Mutating a helical minibinder against an Enterococcus SseB domain protein

The target is an SseB protein N-terminal domain-containing protein from Enterococcus, possibly just one domain of it.

Target sequence: MDFQEIKKELTENNPHSFLETVFENEQDENSPIIFSHTLEEQFEQAIQYLASDDTISLDDLSNWKESGFLVVAQTIDGDYIAGTNEQTFVIPVSLYKADIESYQLKLPDFFIAYTNKTIISSILPKEP

Starting binder, 80 residues: SKEKEKLAKEYQKQIDVIRDIIKNKFDKLSLKDRANIRRKLNSILSELIKVATPEQVKKGQMEIVEAVNEYKERQRKKEQ

In silico complex, binder last:
Amino acid sequence: MDFQEIKKELTENNPHSFLETVFENEQDENSPIIFSHTLEEQFEQAIQYLASDDTISLDDLSNWKESGFLVVAQTIDGDYIAGTNEQTFVIPVSLYKADIESYQLKLPDFFIAYTNKTIISSILPKEP
Amino acid sequence: SKEKEKLAKEYQKQIDVIRDIIKNKFDKLSLKDRANIRRKLNSILSELIKVATPEQVKKGQMEIVEAVNEYKERQRKKEQ
Repeated sequence: MDFQEIKKELTENNPHSFLETVFENEQDENSPIIFSHTLEEQFEQAIQYLASDDTISLDDLSNWKESGFLVVAQTIDGDYIAGTNEQTFVIPVSLYKADIESYQLKLPDFFIAYTNKTIISSILPKEP
Repeated sequence: SKEKEKLAKEYQKQIDVIRDIIKNKFDKLSLKDRANIRRKLNSILSELIKVATPEQVKKGQMEIVEAVNEYKERQRKKEQ
């Protein structure tokens, strides 16, 4: 998948438009990153289920959604990749807030950097 | 309803199979095979949410999280 081309094809640079444009392109079956339209329900259920002082709350999610938050992908390990209008988050399946990795990159630029191997992460798979 | 209970049990059986694959076989599978298993799991969980109680969904999700953590721990030990 060519994220440089996806970035050029965007009509708007927000998470929803990014995800729609991703699905207009050929999917890479050998990628450790799985894009999906249906992760939001699973993510919300996980938040409610794992709820503690140390994990993401529904209030946290509500606040993020004001900035265009959308979970766009999940790794083969079950960790989430989400974006807002300004940032990208790599969120561990445990939902511990202290372990969330934040990047000051919009989703297209994050994935360009990921494919160029310039993202440093303790969560993301090492095989891109 | 009885139909929903039947479907929830069928989906849970599929989750159990995937849990066992993650626990016991993931380190021997190709990247493509592991990605396909994640896609299948996500589809199953999406359907389970429609028919199961919150407790049943919790159980299915927690079993997978536990299996992934065990796999990650084995990978971490190999890197030491």

The site spans a target loop around Glu29 to Pro32, the nearby Ile34, a helix bearing Gln42, Tyr49 and Leu50, the stretch from Gln74 to Asp79, and Val93. The binder covers it with helices 2 and 3. Every structure here is computed, and every verdict on binding comes from a prediction, not a measurement. Each mutant is built on the running best, and its mutations are kept only if it improves on that design.

1. In terms of predicted binding, leucine in place of Phe26 with methionine in place of Arg38 makes the binder inferior to the running best. Position 26, on helix 1, only grazes target Ile76 either way. On helix 2, methionine still lies against target Ile34 and Ile76 but cannot donate arginine's hydrogen bonds to the backbone of Ile76 and Asp77. A wholly nonpolar side chain may suit this partly polar spot poorly.

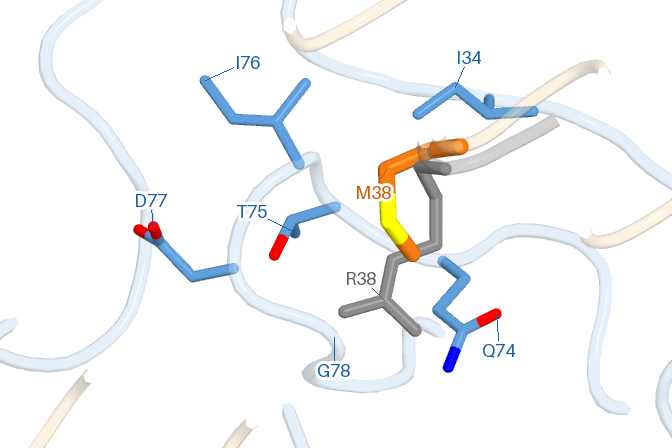
Methionine in place of Arg38, with the old side chain gray, the new one orange, and target residues including Ile34, Ile76 and Asp77 blue. In every panel, a dashed line is a polar contact in that particular model; a bond that most other predictions lack is treated as absent in the text.

2. Arginine in place of Lys32 with proline in place of Ala35 is predicted to weaken binding greatly. Lys32 has a salt bridge to target Glu29 and Ala35 sits close to the target surface, but the mutant cannot be placed reliably. Proline probably disrupts helix 2, though the pair does not isolate it.

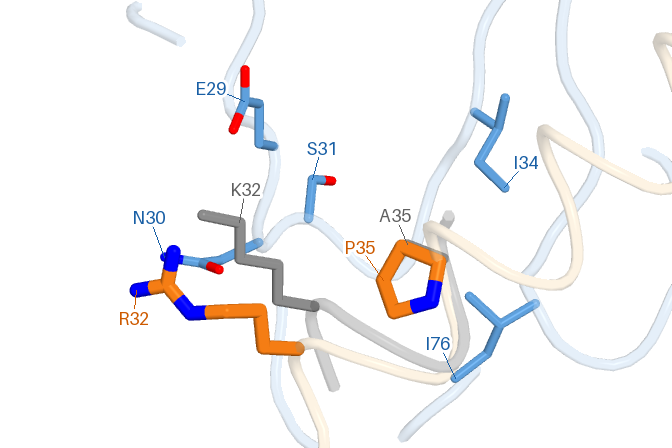
Proline in place of Ala35 and arginine in place of Lys32, with target Glu29, Ser31 and Ile34.

3. On helices 2 and 3, isoleucine in place of Ala35 and glutamate in place of Lys58 in the binder — predicted binding weakens. Isoleucine reaches target Asn30, Ser31 and Pro32, but the binder's Leu31 and Lys32 each lose a contact with that loop, suggesting crowding. Glutamate largely gives up lysine's packing against target Tyr49.

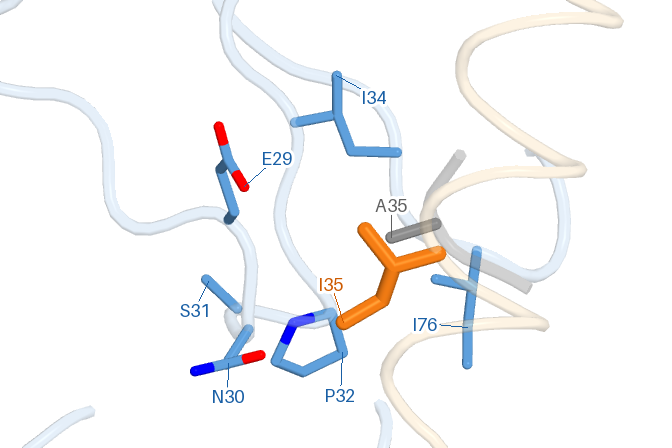
Isoleucine in place of Ala35, with target Asn30, Ser31 and Pro32.

4. As a partner for the target, a binder with lysine in place of Leu31 and aspartate in place of Asn42 is computed to be far inferior to the running best. Leu31 rests on target Asn30 and Pro32, while Asn42 hydrogen-bonds to target Gln42 and Gln74. The mutant has no dependable pose, so I can only suspect that one or both new charges fit these neutral partners badly.

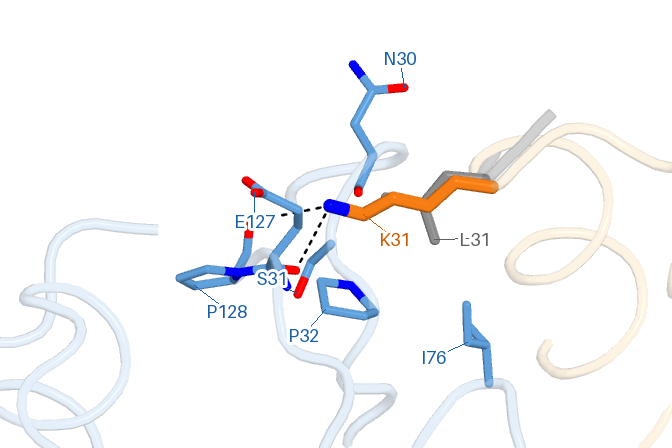
Lysine in place of Leu31, with target Asn30, Pro32 and Ile76.

5. Proline in place of Leu31 with histidine in place of Lys59 weakens modelled binding. Proline, early in helix 2, loses leucine's hold on target Asn30 and Pro32 and merely brushes Ile76. Position 59 makes no lasting contact in either form, so proline is the likelier cause.

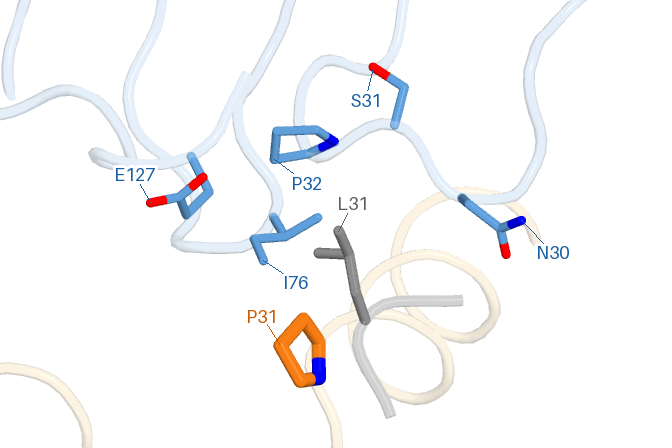
Proline in place of Leu31, with target Asn30, Pro32 and Ile76.

6. At the interface margin, histidine in place of Arg34 and alanine in place of Tyr71 in the binder — predicted binding stays about as it is. Histidine settles against target Ile76 as the binder's Arg38 stops packing there, perhaps an even trade. Alanine forfeits only a glancing contact with target Asp77.

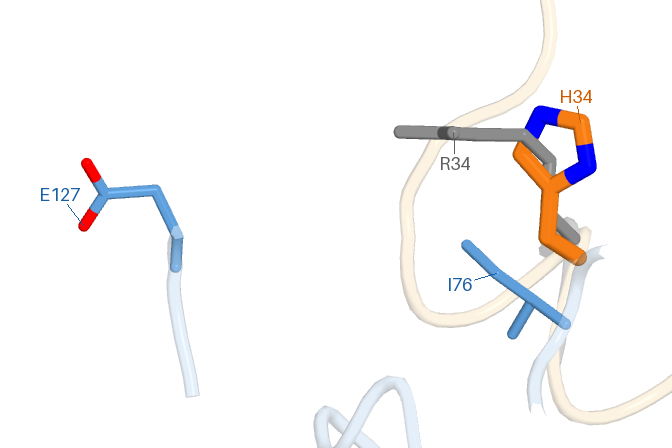
Histidine in place of Arg34, with target Ile76 and Glu127.

7. In terms of expected binding, tyrosine in place of Leu31 with threonine in place of Asn42 leaves the binder inferior to the running best. Tyrosine keeps target Pro32 and exchanges Asn30 for Ile76 and Pro128. Threonine, shorter and branched, makes neither of asparagine's hydrogen bonds to target Gln42 and Gln74. New contacts along helix 2 apparently fail to compensate.

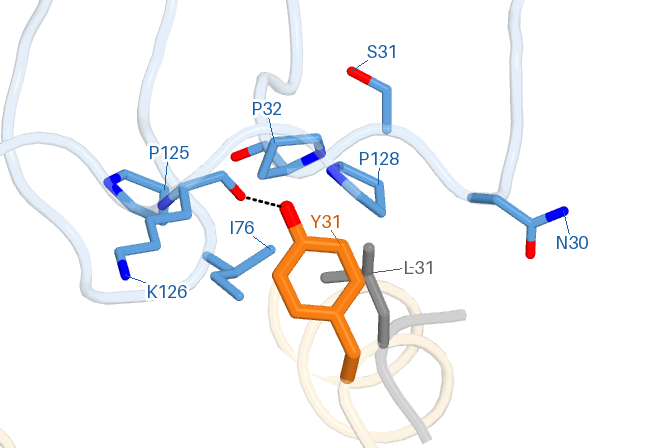
Tyrosine in place of Leu31, with target Pro32, Ile76 and Pro128.

8. Serine in place of Asn42 with arginine in place of Met62 is predicted to weaken binding. Serine hydrogen-bonds to target Gln42 but no longer to Gln74. On helix 3, arginine finds no steady partner where methionine lay against target Leu50. Either loss could account for the result.

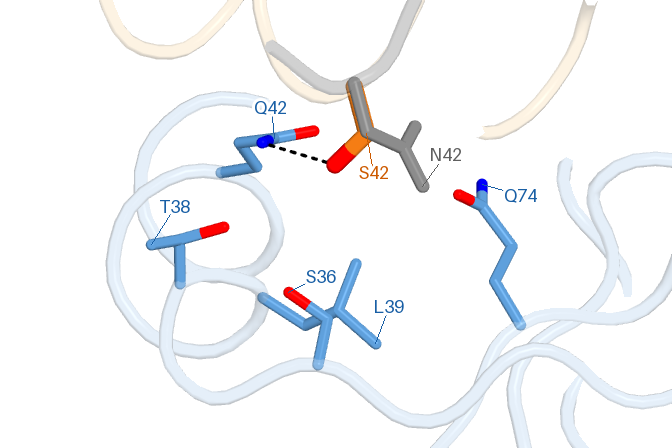
Serine in place of Asn42, with target Gln42 and Gln74.

9. On helices 1 and 3, tryptophan in place of Phe26 and phenylalanine in place of Gln61 in the binder — predicted binding strengthens greatly. Tryptophan has a ring NH that phenylalanine lacks, and it hydrogen-bonds to target Asp77. Phe61 trades glutamine's bond to the backbone of target Gln42 for a hydrophobic seat on Ala46, Tyr49 and Leu50. Either could supply the gain, and both are carried forward in the new running best.

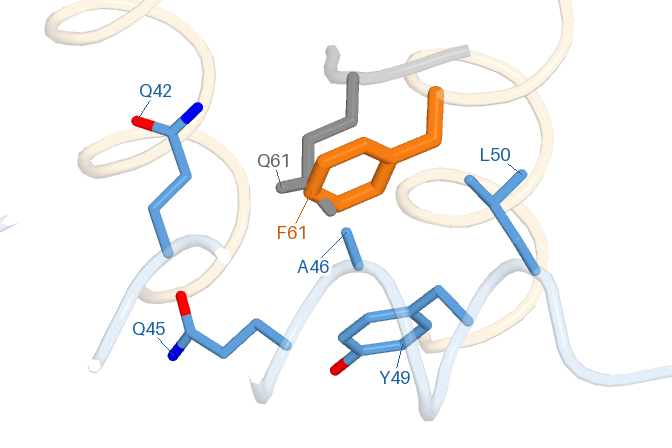
Phenylalanine in place of Gln61, with target Ala46, Tyr49 and Leu50.

10. For binding the target, tryptophan in place of Asn42 with valine in place of Phe61 is computed to be far inferior to the running best. Tryptophan keeps a hydrogen bond to target Gln74 but loses the one to Gln42, and may be too bulky here. Valine retains only target Leu50 of the ring's partners. Their shares of the loss cannot be separated.

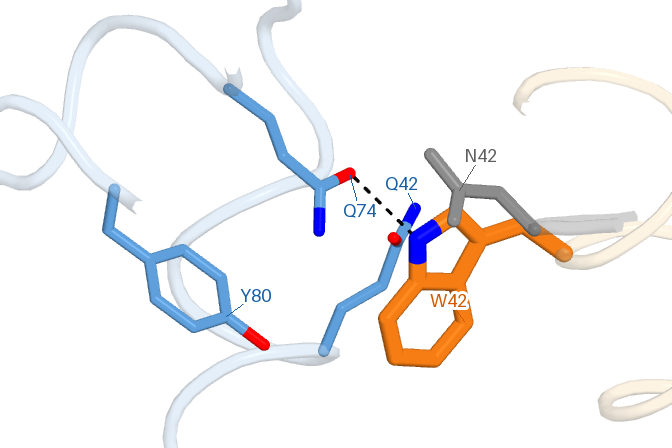
Tryptophan in place of Asn42, with target Gln42, Gln74 and Tyr80.

11. Threonine in place of Val68 with serine in place of Lys72 sharply weakens predicted binding. Both helix 3 positions stop packing against target Asp77, and lysine's salt bridge to Asp79 disappears, though threonine still meets Val93. This acidic stretch plausibly prefers a long, positive side chain opposite it.

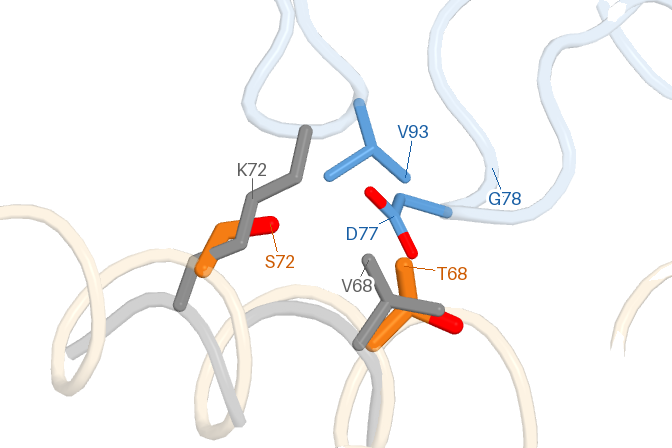
Threonine in place of Val68 and serine in place of Lys72, with target Asp77 and Val93 and the old binder laid onto the new pose.

12. Along helix 3, leucine in place of Val68 and asparagine in place of Glu79 in the binder — modelled binding is much weaker. Leucine keeps valine's partners, target Asp77 and Val93, yet the binder's Arg38 loses its backbone hydrogen bonds nearby, so the extra bulk may shift the fit. Neutral asparagine also gives up a salt bridge to target Lys126.

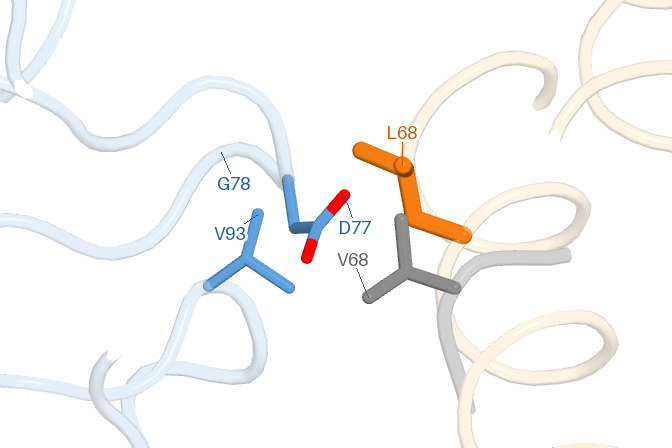
Leucine in place of Val68, with target Asp77, Gly78 and Val93.

13. In terms of predicted binding, glycine in place of Arg34 with glutamate in place of Arg38 makes the binder far inferior to the running best. The arginines engage target Glu127 and the loop around Ile76, and no trustworthy pose emerges for the mutant. Glutamate would presumably be repelled by target Asp77 and Asp79, while glycine may loosen helix 2.

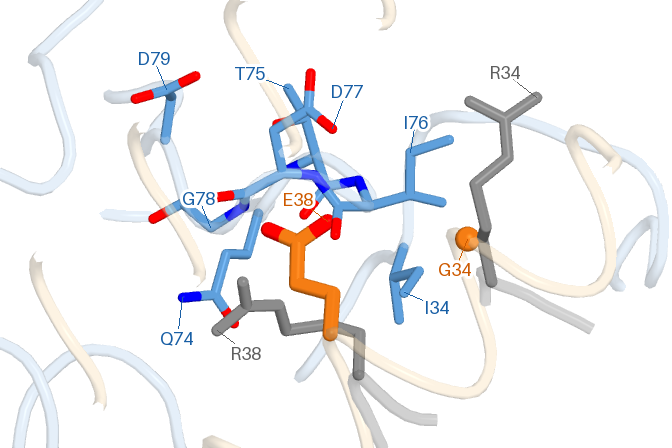
Glutamate in place of Arg38 and glycine in place of Arg34, laid onto the earlier design's pose, with target Ile76, Asp77 and Asp79.

14. Lysine in place of Arg34 with glutamine in place of Arg38 leaves predicted binding essentially unchanged. Lysine stays against target Ile76 without the Glu127 salt bridge. Glutamine lies on target Ile34 and Gln74 without arginine's backbone hydrogen bonds. Those bonds therefore look dispensable here, at least with a neutral, polar replacement.

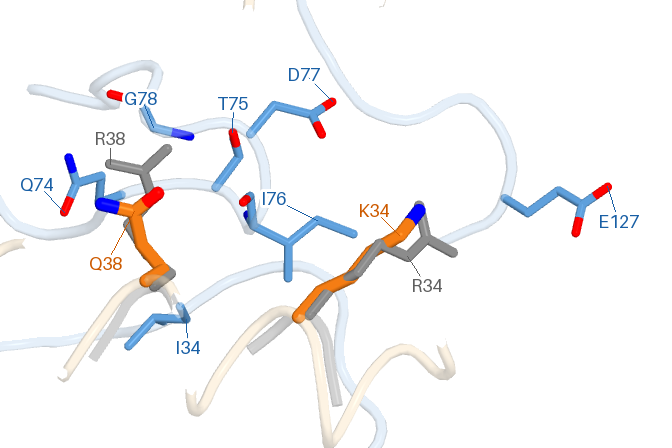
Glutamine in place of Arg38 and lysine in place of Arg34, with target Ile34, Gln74 and Ile76.

15. At opposite ends of the site, asparagine in place of Leu31 and arginine in place of Lys58 in the binder — predicted binding strengthens. Asparagine preserves the packing against target Asn30 and Pro32 and adds a hydrogen bond to the Asn30 backbone. Where lysine only skimmed target Tyr49, arginine bonds to the backbone of Tyr49 and Ala51. Either may help, and both join the running best.

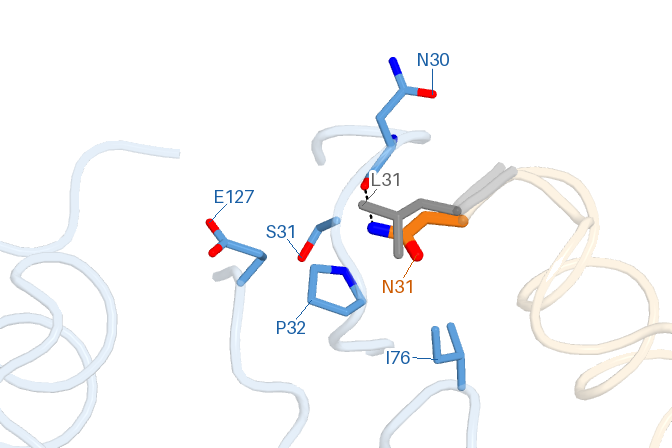
Asparagine in place of Leu31, with target Asn30, Ser31 and Pro32.

16. As for modelled binding, histidine in place of Lys32 with serine in place of Phe61 puts the binder on par with the running best. Histidine touches target Glu29 without the salt bridge, and serine keeps only Leu50 of the ring's partners. The binder's Arg58 now leans on target Tyr49 and Leu50, which may cover for the missing ring.

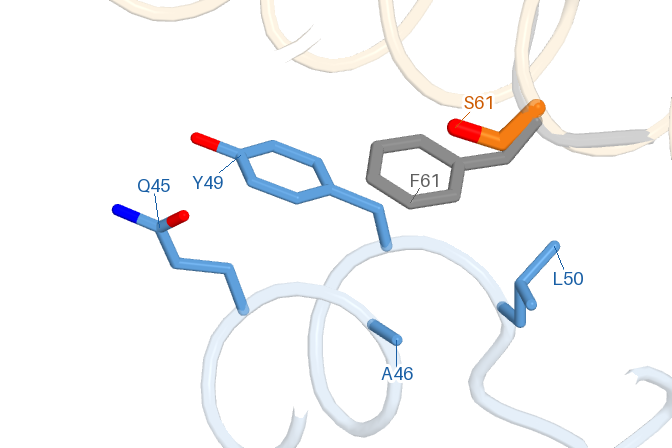
Serine in place of Phe61, with target Ala46, Tyr49 and Leu50.

17. Leucine in place of Lys32 with lysine in place of Val65 is expected to weaken binding severely. Lysine stays against target Leu50 and Ser94 but loses Val93, bringing a charge into a largely hydrophobic patch. That seems the likelier cause, since the previous mutant tolerates losing the salt bridge to target Glu29. However, leucine also moves onto target Asn30, and the binder's Asn31 loses its hold there.

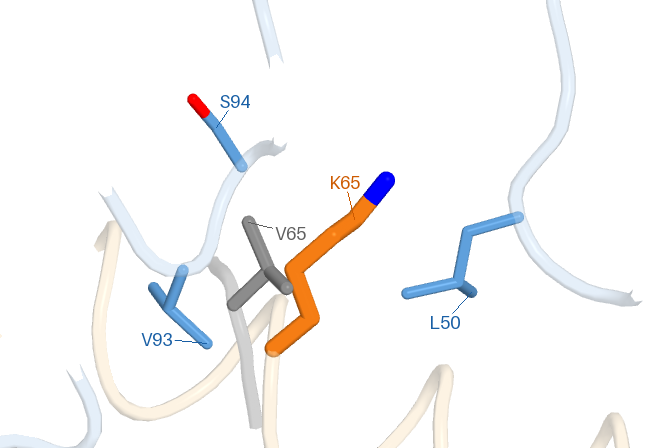
Lysine in place of Val65, with target Leu50, Val93 and Ser94.

18. On helices 2 and 3, threonine in place of Arg39 and phenylalanine in place of Arg58 in the binder — computed binding is about the same. Arg39 has only a faint contact with target Ile34 to lose. Phenylalanine replaces arginine's backbone hydrogen bonds with packing against target Leu50, apparently a fair exchange.

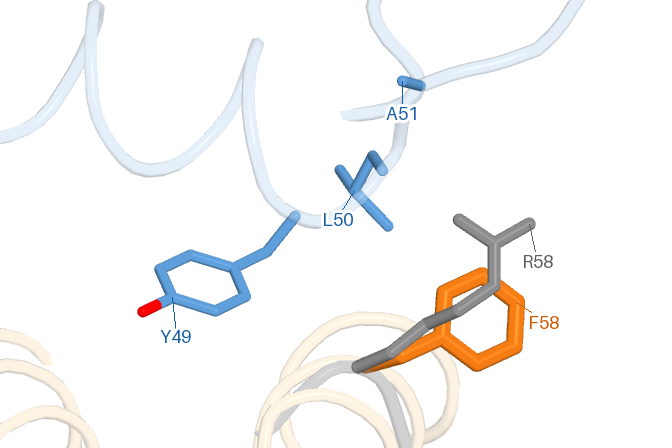
Phenylalanine in place of Arg58, with target Tyr49, Leu50 and Ala51.

19. In terms of predicted binding, arginine in place of Lys32 with tyrosine in place of Phe61 leaves the binder level with the running best. Arginine preserves the salt bridge to target Glu29, and tyrosine covers the same Ala46, Tyr49 and Leu50. This tolerance of arginine also points to proline as the trouble in mutant 2.

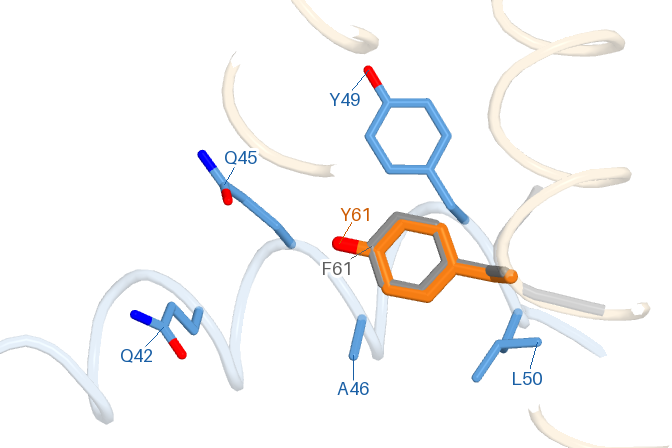
Tyrosine in place of Phe61, with target Ala46, Tyr49 and Leu50.

The best design overall is mutant 15, which differs from the start by Trp26, Asn31, Arg58 and Phe61. Its interface is modelled with confidence, and its predicted binding is far better than the starting binder's.

Final sequence: SKEKEKLAKEYQKQIDVIRDIIKNKWDKLSNKDRANIRRKLNSILSELIKVATPEQVRKGFMEIVEAVNEYKERQRKKEQ

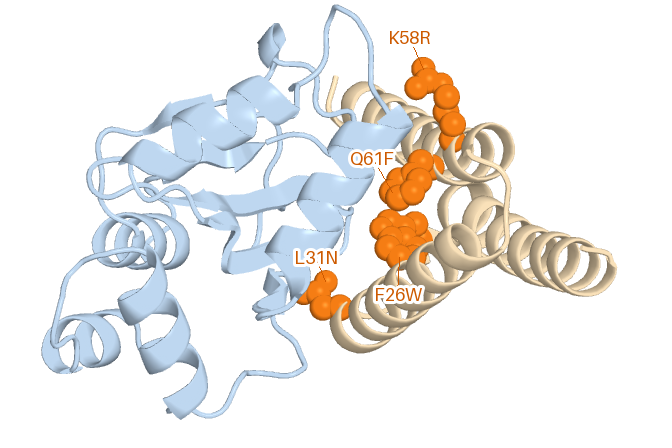
The whole final complex, with the target pale blue, the binder pale orange, and side chains that differ from the start as orange spheres.

Because the mutations come in pairs, any preference at a single position is an inference. Around target Asp77 and Asp79, the predictions favor hydrogen-bond donors and positive charge: the binder's Trp26, Lys72 and Arg38, with glutamine tolerated at 38. They favor keeping the binder's Asn42, whose small amide links target Gln42 and Gln74; every mutant that replaces it fares worse. At the target's Asn30 loop, they favor asparagine at binder position 31, which both packs and bonds to the backbone, and a small residue at 35.

Over target Tyr49, Leu50 and Val93, the predictions favor a nonpolar face on helix 3, with Met62, compact valines at 65 and 68, and an aromatic ring at 61, although serine passes there when Arg58 is present. Position 58 accepts arginine or phenylalanine, and 32, 34 and 39 allow some variation. The changes to avoid in the binder, on these predictions, are proline in helix 2, acidic residues at 38, 42 or 58, positive charge at 62 or 65, and disturbing Val68 together with the salt bridge of Lys72 or Glu79.